The target was a beta/gamma crystallin 'Greek key' domain-containing protein from Aspergillus, or possibly one domain of it.

Target sequence: MVKVSQLTPLAAVLSGLASAASAQIGFCTDVNFGGTCINFPIVSDTCVDFKGGLTLLYHEVSSVIVPAGFICELYHDYGCTSSSITLLQGRWKGLFSVPNGSGSTMNFNDLTASFSCSPI

The site lay across several strands and their loops, mixing nonpolar side chains with acidic ones and accessible backbone. The binder was a helical miniprotein of 71 residues.

Starting sequence: MSLVYKIIKALEKKYGNSFSEEEMKILRKLLRRASATNQEKYYNKLKKILKQYFGVDAAEFFDELFAQFLA

All structures and binding outcomes here were computed, and none was measured. Each candidate was built on the running best and compared with it. Substitutions always refer to the binder.

The first candidate changed Ile49 to Val in helix 3 and outperformed the start in silico, becoming the running best. The start had no reliable binding pose, whereas Val49 now rested against target Leu88. Valine keeps the branched, nonpolar character of isoleucine with one carbon fewer, which may have allowed a closer fit.

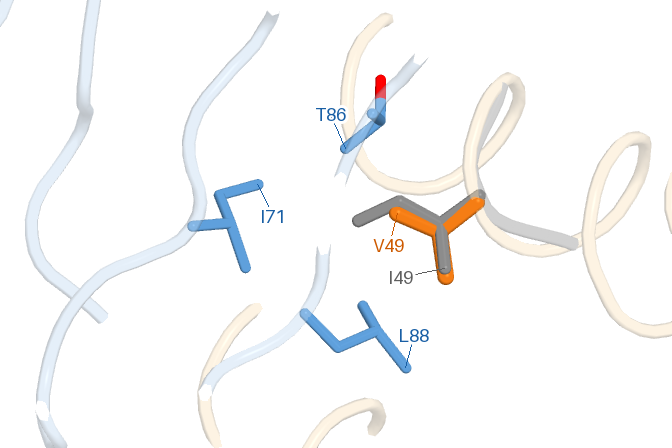
Ile49 to Val near target Ile71, Thr86 and Leu88, with the old side chain gray, the new one orange and target residues blue. The close-ups each come from a single predicted structure, whose polar contacts are dashed; the text goes by what most predictions agree on, which may be fewer bonds.

Changing Leu30 to His in helix 2 put the next candidate far behind in the prediction, and it was discarded. Leu30 had packed against target Ile71 and Ile120, and with histidine no convincing pose remained. A polar ring was probably a poor match for two aliphatic neighbours.

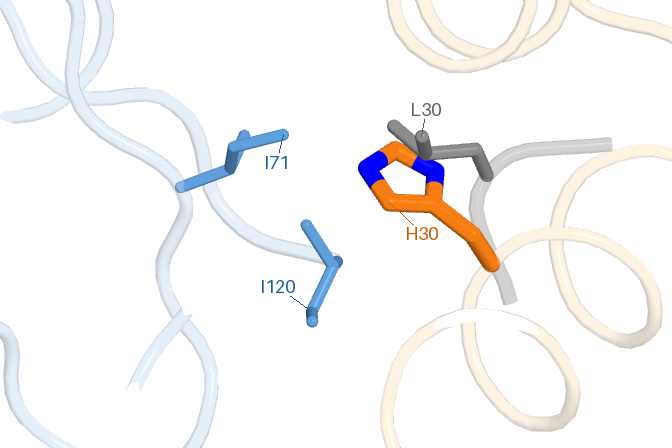
Leu30 to His beside target Ile71 and Ile120.

A candidate combining Glu22 to Lys, Lys51 to Arg and Gln52 to Tyr underperformed badly in silico and was dropped. The model could no longer place it confidently. Glu22 had hydrogen-bonded to target Gln89, while Lys51 only grazed target Gln89's distant neighbour on the site, Gly101. Gln52 had hydrogen-bonded to the backbone of target Thr86 and Pro99, making it a plausible, though unproven, source of the loss.

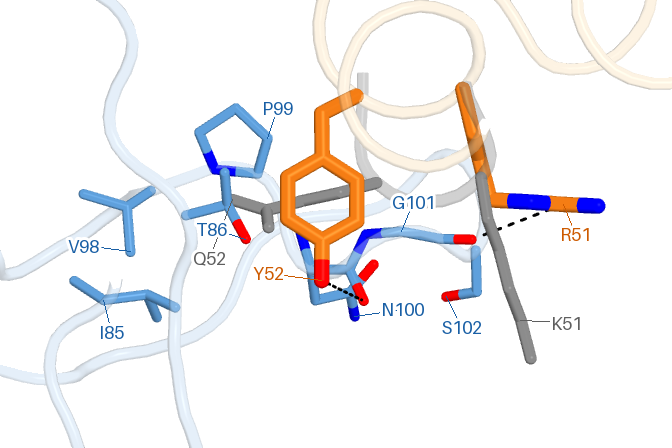
Gln52 to Tyr and Lys51 to Arg near target Thr86, Pro99, Asn100 and Gly101.

Arg33 to Phe, Lys45 to Ser and Lys48 to Val together came out far behind in the prediction and were rejected. The pose again became uncertain. Arg33 had lain against target Pro119, Lys45 had contacted target Ile71 and Ser118, and Lys48 had formed a salt bridge with target Glu73. Valine cannot form that bridge, but the three effects could not be separated.

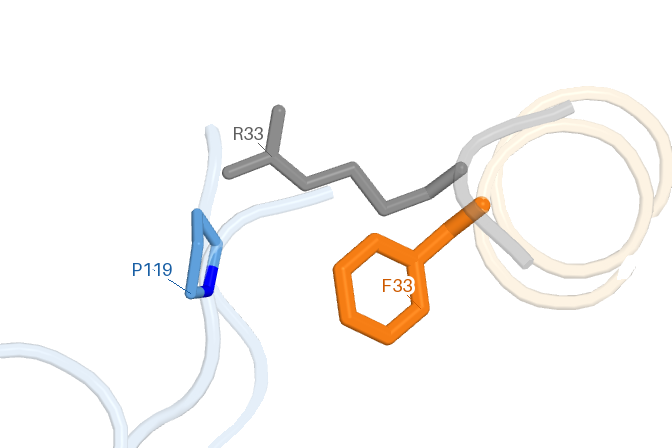
Arg33 to Phe near target Pro119, overlaid on the earlier design's pose.

With Phe54 to Val in helix 3, the design came out ahead in the prediction and became the running best. Phe54 had made no lasting target contact, but Val54 formed a backbone-to-backbone hydrogen bond with target Ser102. Binder Arg33 also gained a bond to the backbone of target Ile120. Removing the ring may have let the main chain settle better.

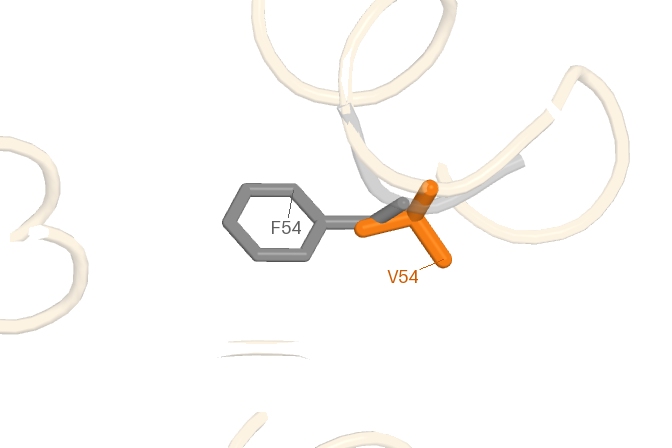
Phe54 to Val, with no target residue near enough to draw.

The next candidate paired Leu3 to Lys with Lys45 to Leu, outperformed the running best in silico and replaced it. Position 3 stayed off the interface. Lys45 had formed a salt bridge with target Asp45 and a hydrogen bond with target Ser118, whereas Leu45 packed against target Ile71 and Glu73. Binder Ile26 also reached target Ile71, while Arg33 lost its new bond. Nonpolar packing may have outweighed the polar contacts surrendered.

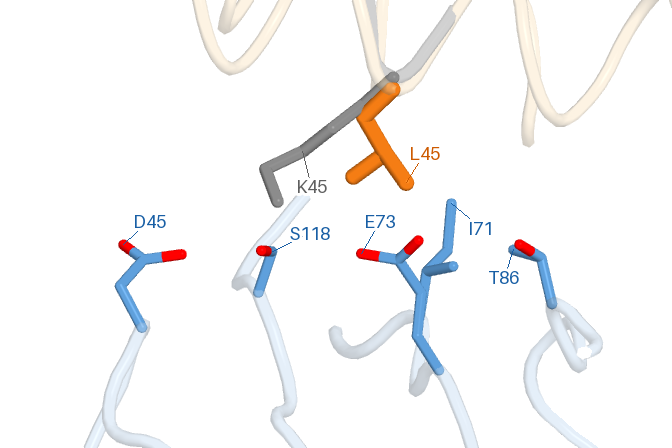
Lys45 to Leu among target Asp45, Ile71, Glu73 and Ser118.

Glu22 to Leu, Ile26 to Thr and Leu46 to Ala jointly came out ahead in the prediction and were carried forward. Glu22 by then had no steady contact, but Leu22 lay against target Leu88 and Gln89. Ile26 had touched those two as well as target Ile71 and Ile120, while Thr26 kept only Leu88. Position 46 made no contact either way. Elsewhere, binder Lys41 met target Asp45, Leu45 left target Ile71, and Tyr53 lost a bond to the target Leu88 backbone. The added nonpolar cover from Leu22 may have offset these losses.

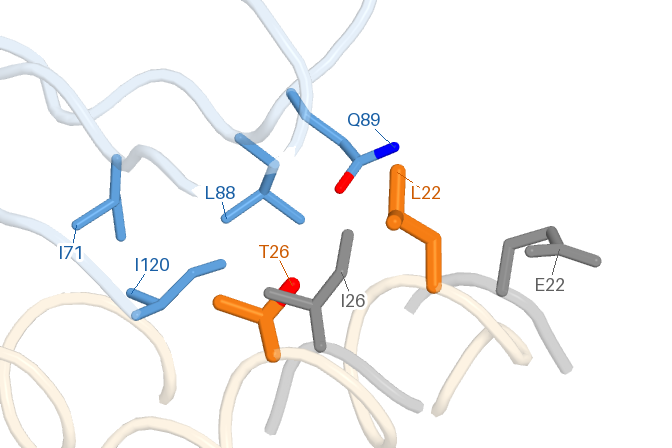
Ile26 to Thr and Glu22 to Leu near target Ile71, Leu88, Gln89 and Ile120.

Asp63 to Glu in helix 4 left the prediction essentially unchanged and was not kept. Both side chains are acidic, and neither engaged the target.

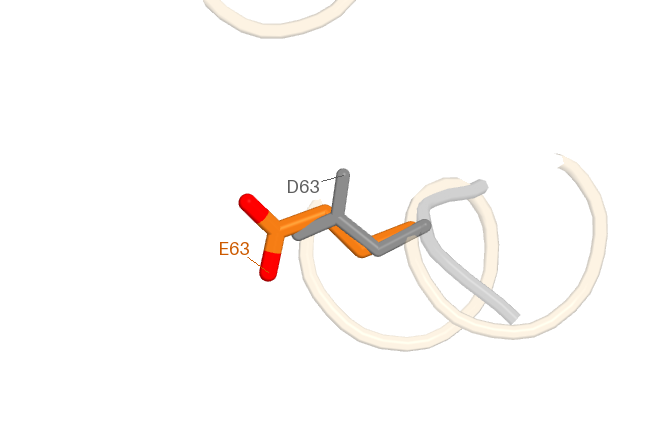
Asp63 to Glu, with no target residue in drawing range.

A candidate carrying Leu22 to Ser, Arg33 to Leu and Lys41 to Tyr underperformed by a wide margin in silico and was set aside. Ser22 lost leucine's packing on target Leu88 and Gln89. Leu33 touched target Ile120 but could not make arginine's hydrogen bonds to the backbone there. Tyr41 exchanged a salt bridge with target Asp45 for hydrogen bonds to target Asp45 and Ser118. Binder Lys29, Tyr42 and Leu45 also lost contacts, and new ones from Thr26 and Tyr53 apparently did not compensate.

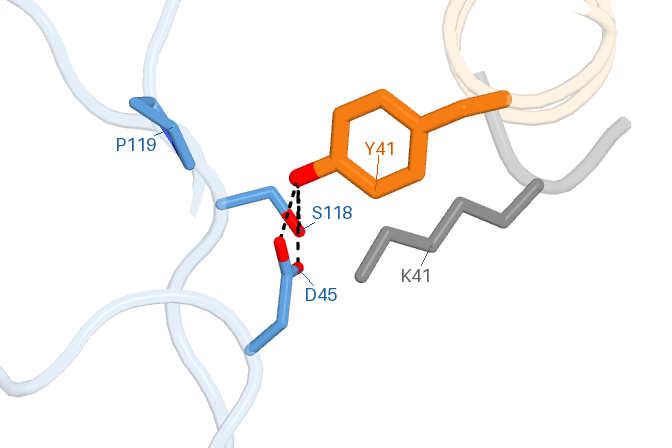
Lys41 to Tyr near target Asp45, Ser118 and Pro119.

The prediction placed Glu23 to Ile with Tyr53 to Gln far behind, so neither was retained. Ile23 only brushed target Leu88, where Glu23 had packed. Tyr53 had nestled against target Leu88, Trp92 and Pro99 while hydrogen-bonding to the target Thr86 backbone, but Gln53 scarcely reached the surface. Neighbouring Gln52 lost bonds to target Pro99 and Asn100. A broad aromatic ring probably suited this nonpolar patch better than a slender amide.

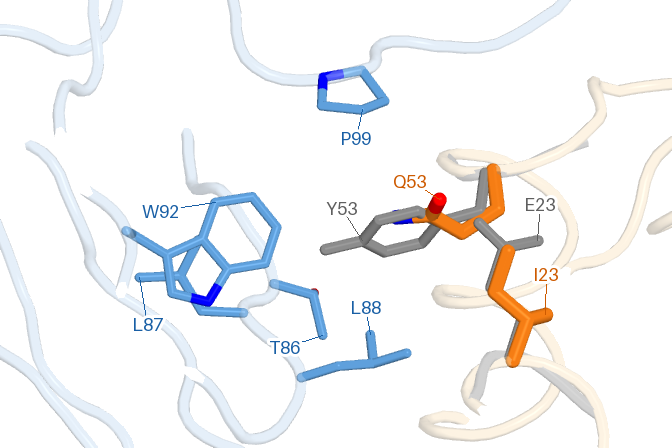
Tyr53 to Gln and Glu23 to Ile near target Thr86, Leu88, Trp92 and Pro99.

Met1 to Gln together with Arg33 to Glu outperformed the running best in silico, and both were adopted. Position 1 remained clear of the target. Glu33 hardly touched target Pro119 and Ile120, giving up arginine's hydrogen bonds, while binder Tyr42 switched its hydrogen bond from target Asp45 to the target Pro119 backbone. These contacts did not readily explain the gain.

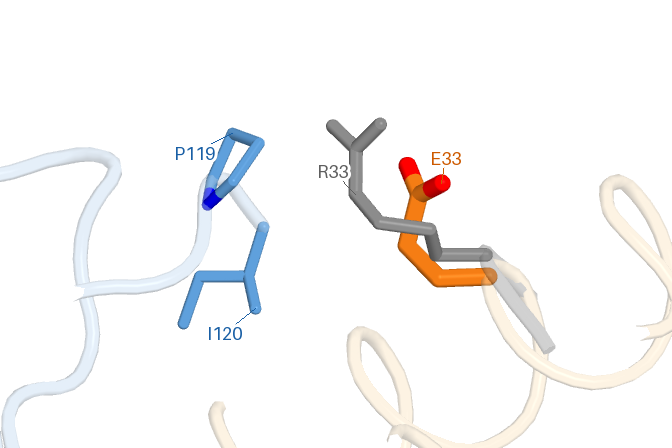
Arg33 to Glu beside target Pro119 and Ile120.

Thr26 to Ile combined with Gln52 to Leu fell far behind in the prediction and was discarded. Ile26 added packing on target Ile120, as did Glu33. Leu52 touched target Asn100 but lacked the amide that had bonded to the backbone of target Thr86 and Pro99. Binder Glu23, Leu45 and Val54 lost contacts too. Since earlier running bests had carried Ile26, suspicion fell mainly on Leu52.

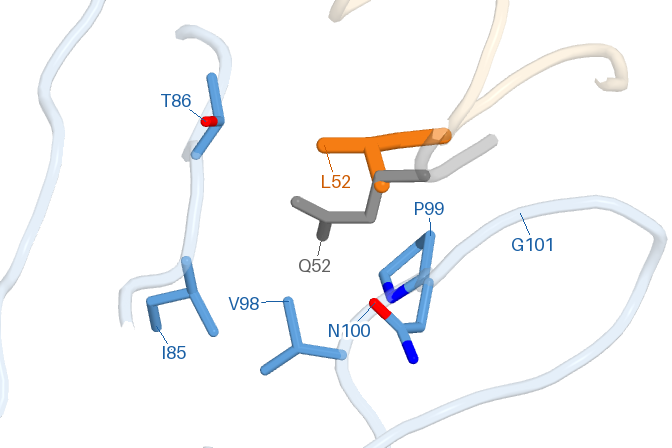
Gln52 to Leu near target Thr86, Pro99, Asn100 and Gly101.

Asp57 to His in helix 4 performed about level in silico, and the running best stood. Either residue merely skimmed target Ser102, so the charge probably mattered little.

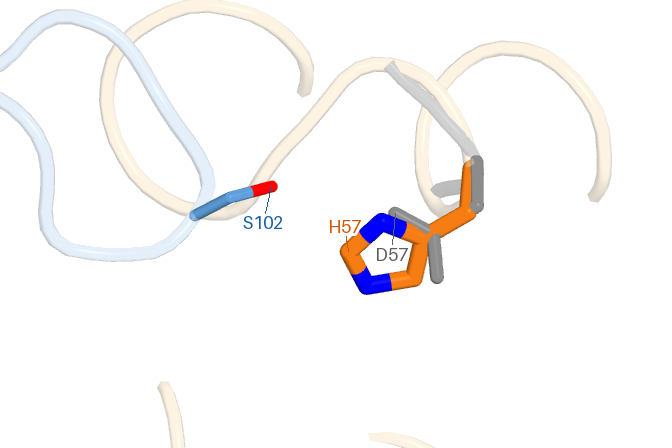
Asp57 to His near target Ser102.

Tyr15 to Phe, Ser18 to Arg and Lys51 to Glu made no clear difference to the prediction and were not adopted. Position 15 stayed off the target, and Arg18 just reached target Ser102. Position 51 only grazed target Asn100 and Gly101 with either charge, consistent with a peripheral role.

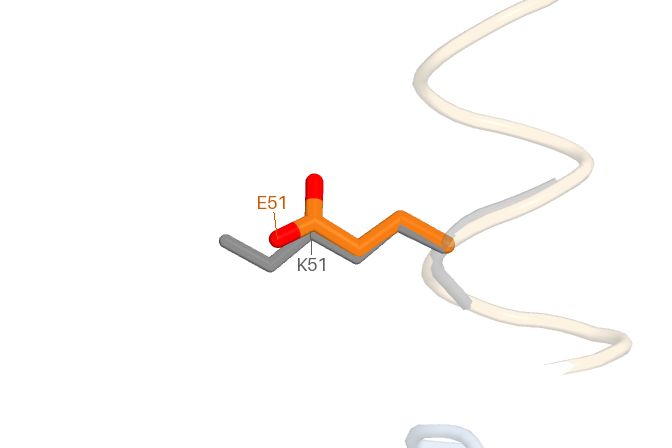
Lys51 to Glu, with no target residue close enough to show.

A candidate with Val4 to Ala, Ile8 to Phe and Asn38 to Gly roughly tied in silico and was left aside. These positions, in helix 1 and a loop, held no target contact before or after.

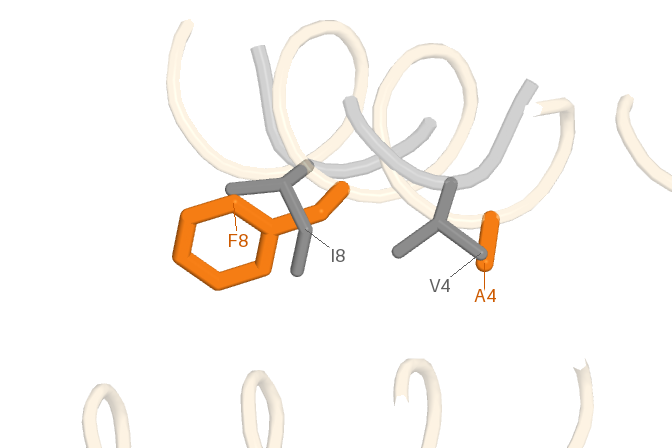
Val4 to Ala and Ile8 to Phe, with no target residue drawn.

Ser18 to Arg, Phe19 to Met, Lys25 to Asp and Phe62 to Ala came out ahead in the prediction, giving a new running best. Arg18 again barely reached target Ser102, and the other positions made no steady contact. The interface offered no clear explanation, although an effect on the binder's own fold or charge was possible.

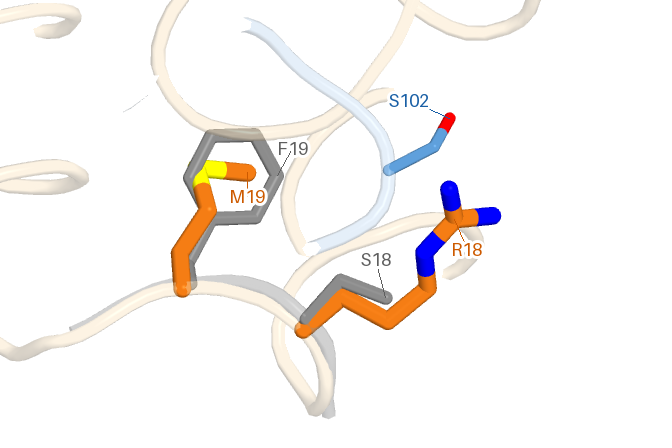
Ser18 to Arg and Phe19 to Met, shown with target Ser102.

The prediction changed little with Lys9 to Leu, Ser20 to Thr and Glu33 to Met, which were not kept. Positions 9 and 20 did not engage the target. Met33 lay against target Ile120 just as Glu33 now did, suggesting that either flexible chain could supply this contact.

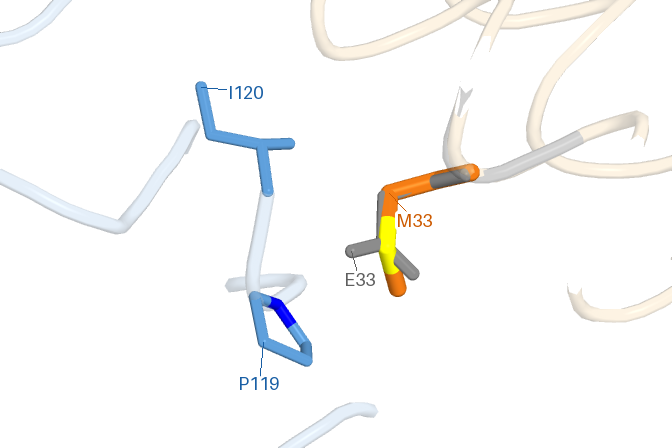
Glu33 to Met beside target Pro119 and Ile120.

Phe66 to Ile in helix 4 came out about even in silico and was passed over. Neither nonpolar side chain made steady contact with the target.

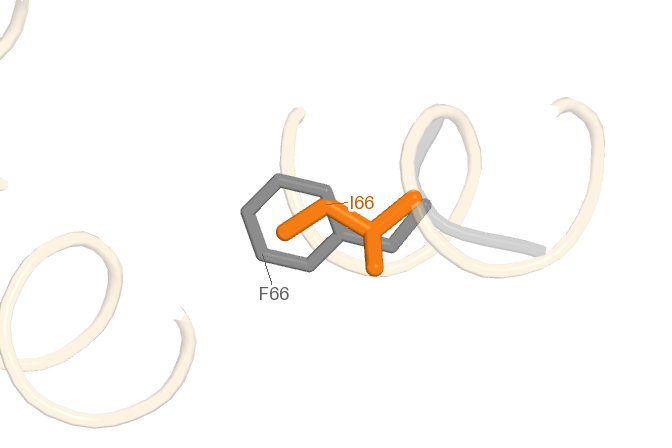
Phe66 to Ile, with no target residue nearby to draw.

Leu30 to Phe, Glu33 to Tyr and Gln52 to Trp underperformed severely in silico and were rejected. No dependable pose survived. Leu30 had packed on target Ile71 and Ile120, Glu33 on target Ile120, and Gln52 had bonded to the target backbone. The larger rings may have crowded these places, though none was tested alone.

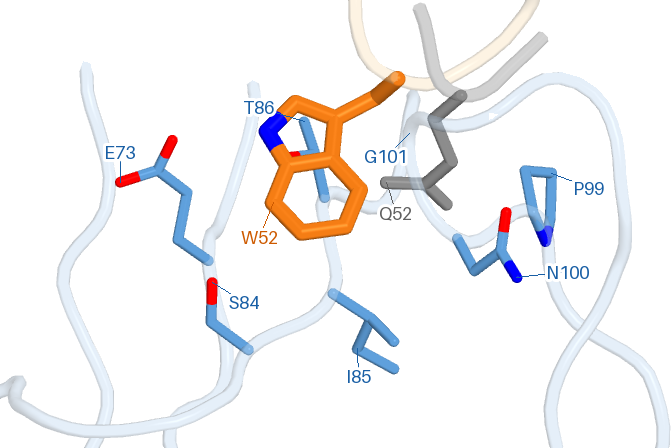
Gln52 to Trp near target Thr86, Pro99, Asn100 and Gly101.

The best design overall was the candidate that introduced Arg18, Met19, Asp25 and Ala62. It came out far ahead of the start in the prediction, with a confidently modelled interface.

Final sequence: QSKVYKIIKALEKKYGNRMSELEMDTLRKLLREASATNQEKYYNLAKKVLKQYVGVDAAEFADELFAQFLA

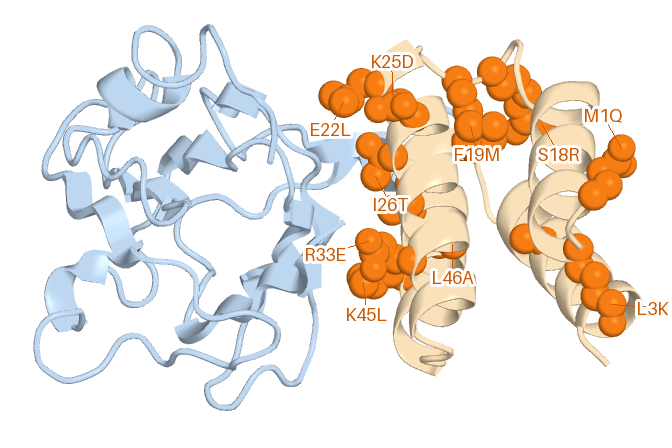
The final complex, with the target pale blue, the binder pale orange and side chains that differ from the start as orange spheres.

For this target, the predictions favored an interface carried by helices 2 and 3. In helix 2, they favored leucine at position 30 against target Ile71 and Ile120, and Leu22, Glu23 and Thr26 around target Leu88. In helix 3, they favored a compact Val49 on target Leu88 and an aromatic Tyr53 across target Leu88, Trp92 and Pro99. Gln52 supplied an amide for the backbone of target Thr86 and Pro99, while the main chain at Gln52 and Val54 paired with target Asn100 to Ser102. Lys41 and Lys48 matched the charges of target Asp45 and Glu73, with Leu45 packing and Tyr42 hydrogen-bonding between them in the helix.

The clearest substitution to avoid was histidine at position 30. The predictions also disfavored every candidate that replaced Gln52, Tyr53, Lys41 or Lys48, or put a ring at position 33, although those changes always came with others. Helices 1 and 4 tolerated varied side chains and contributed little direct contact.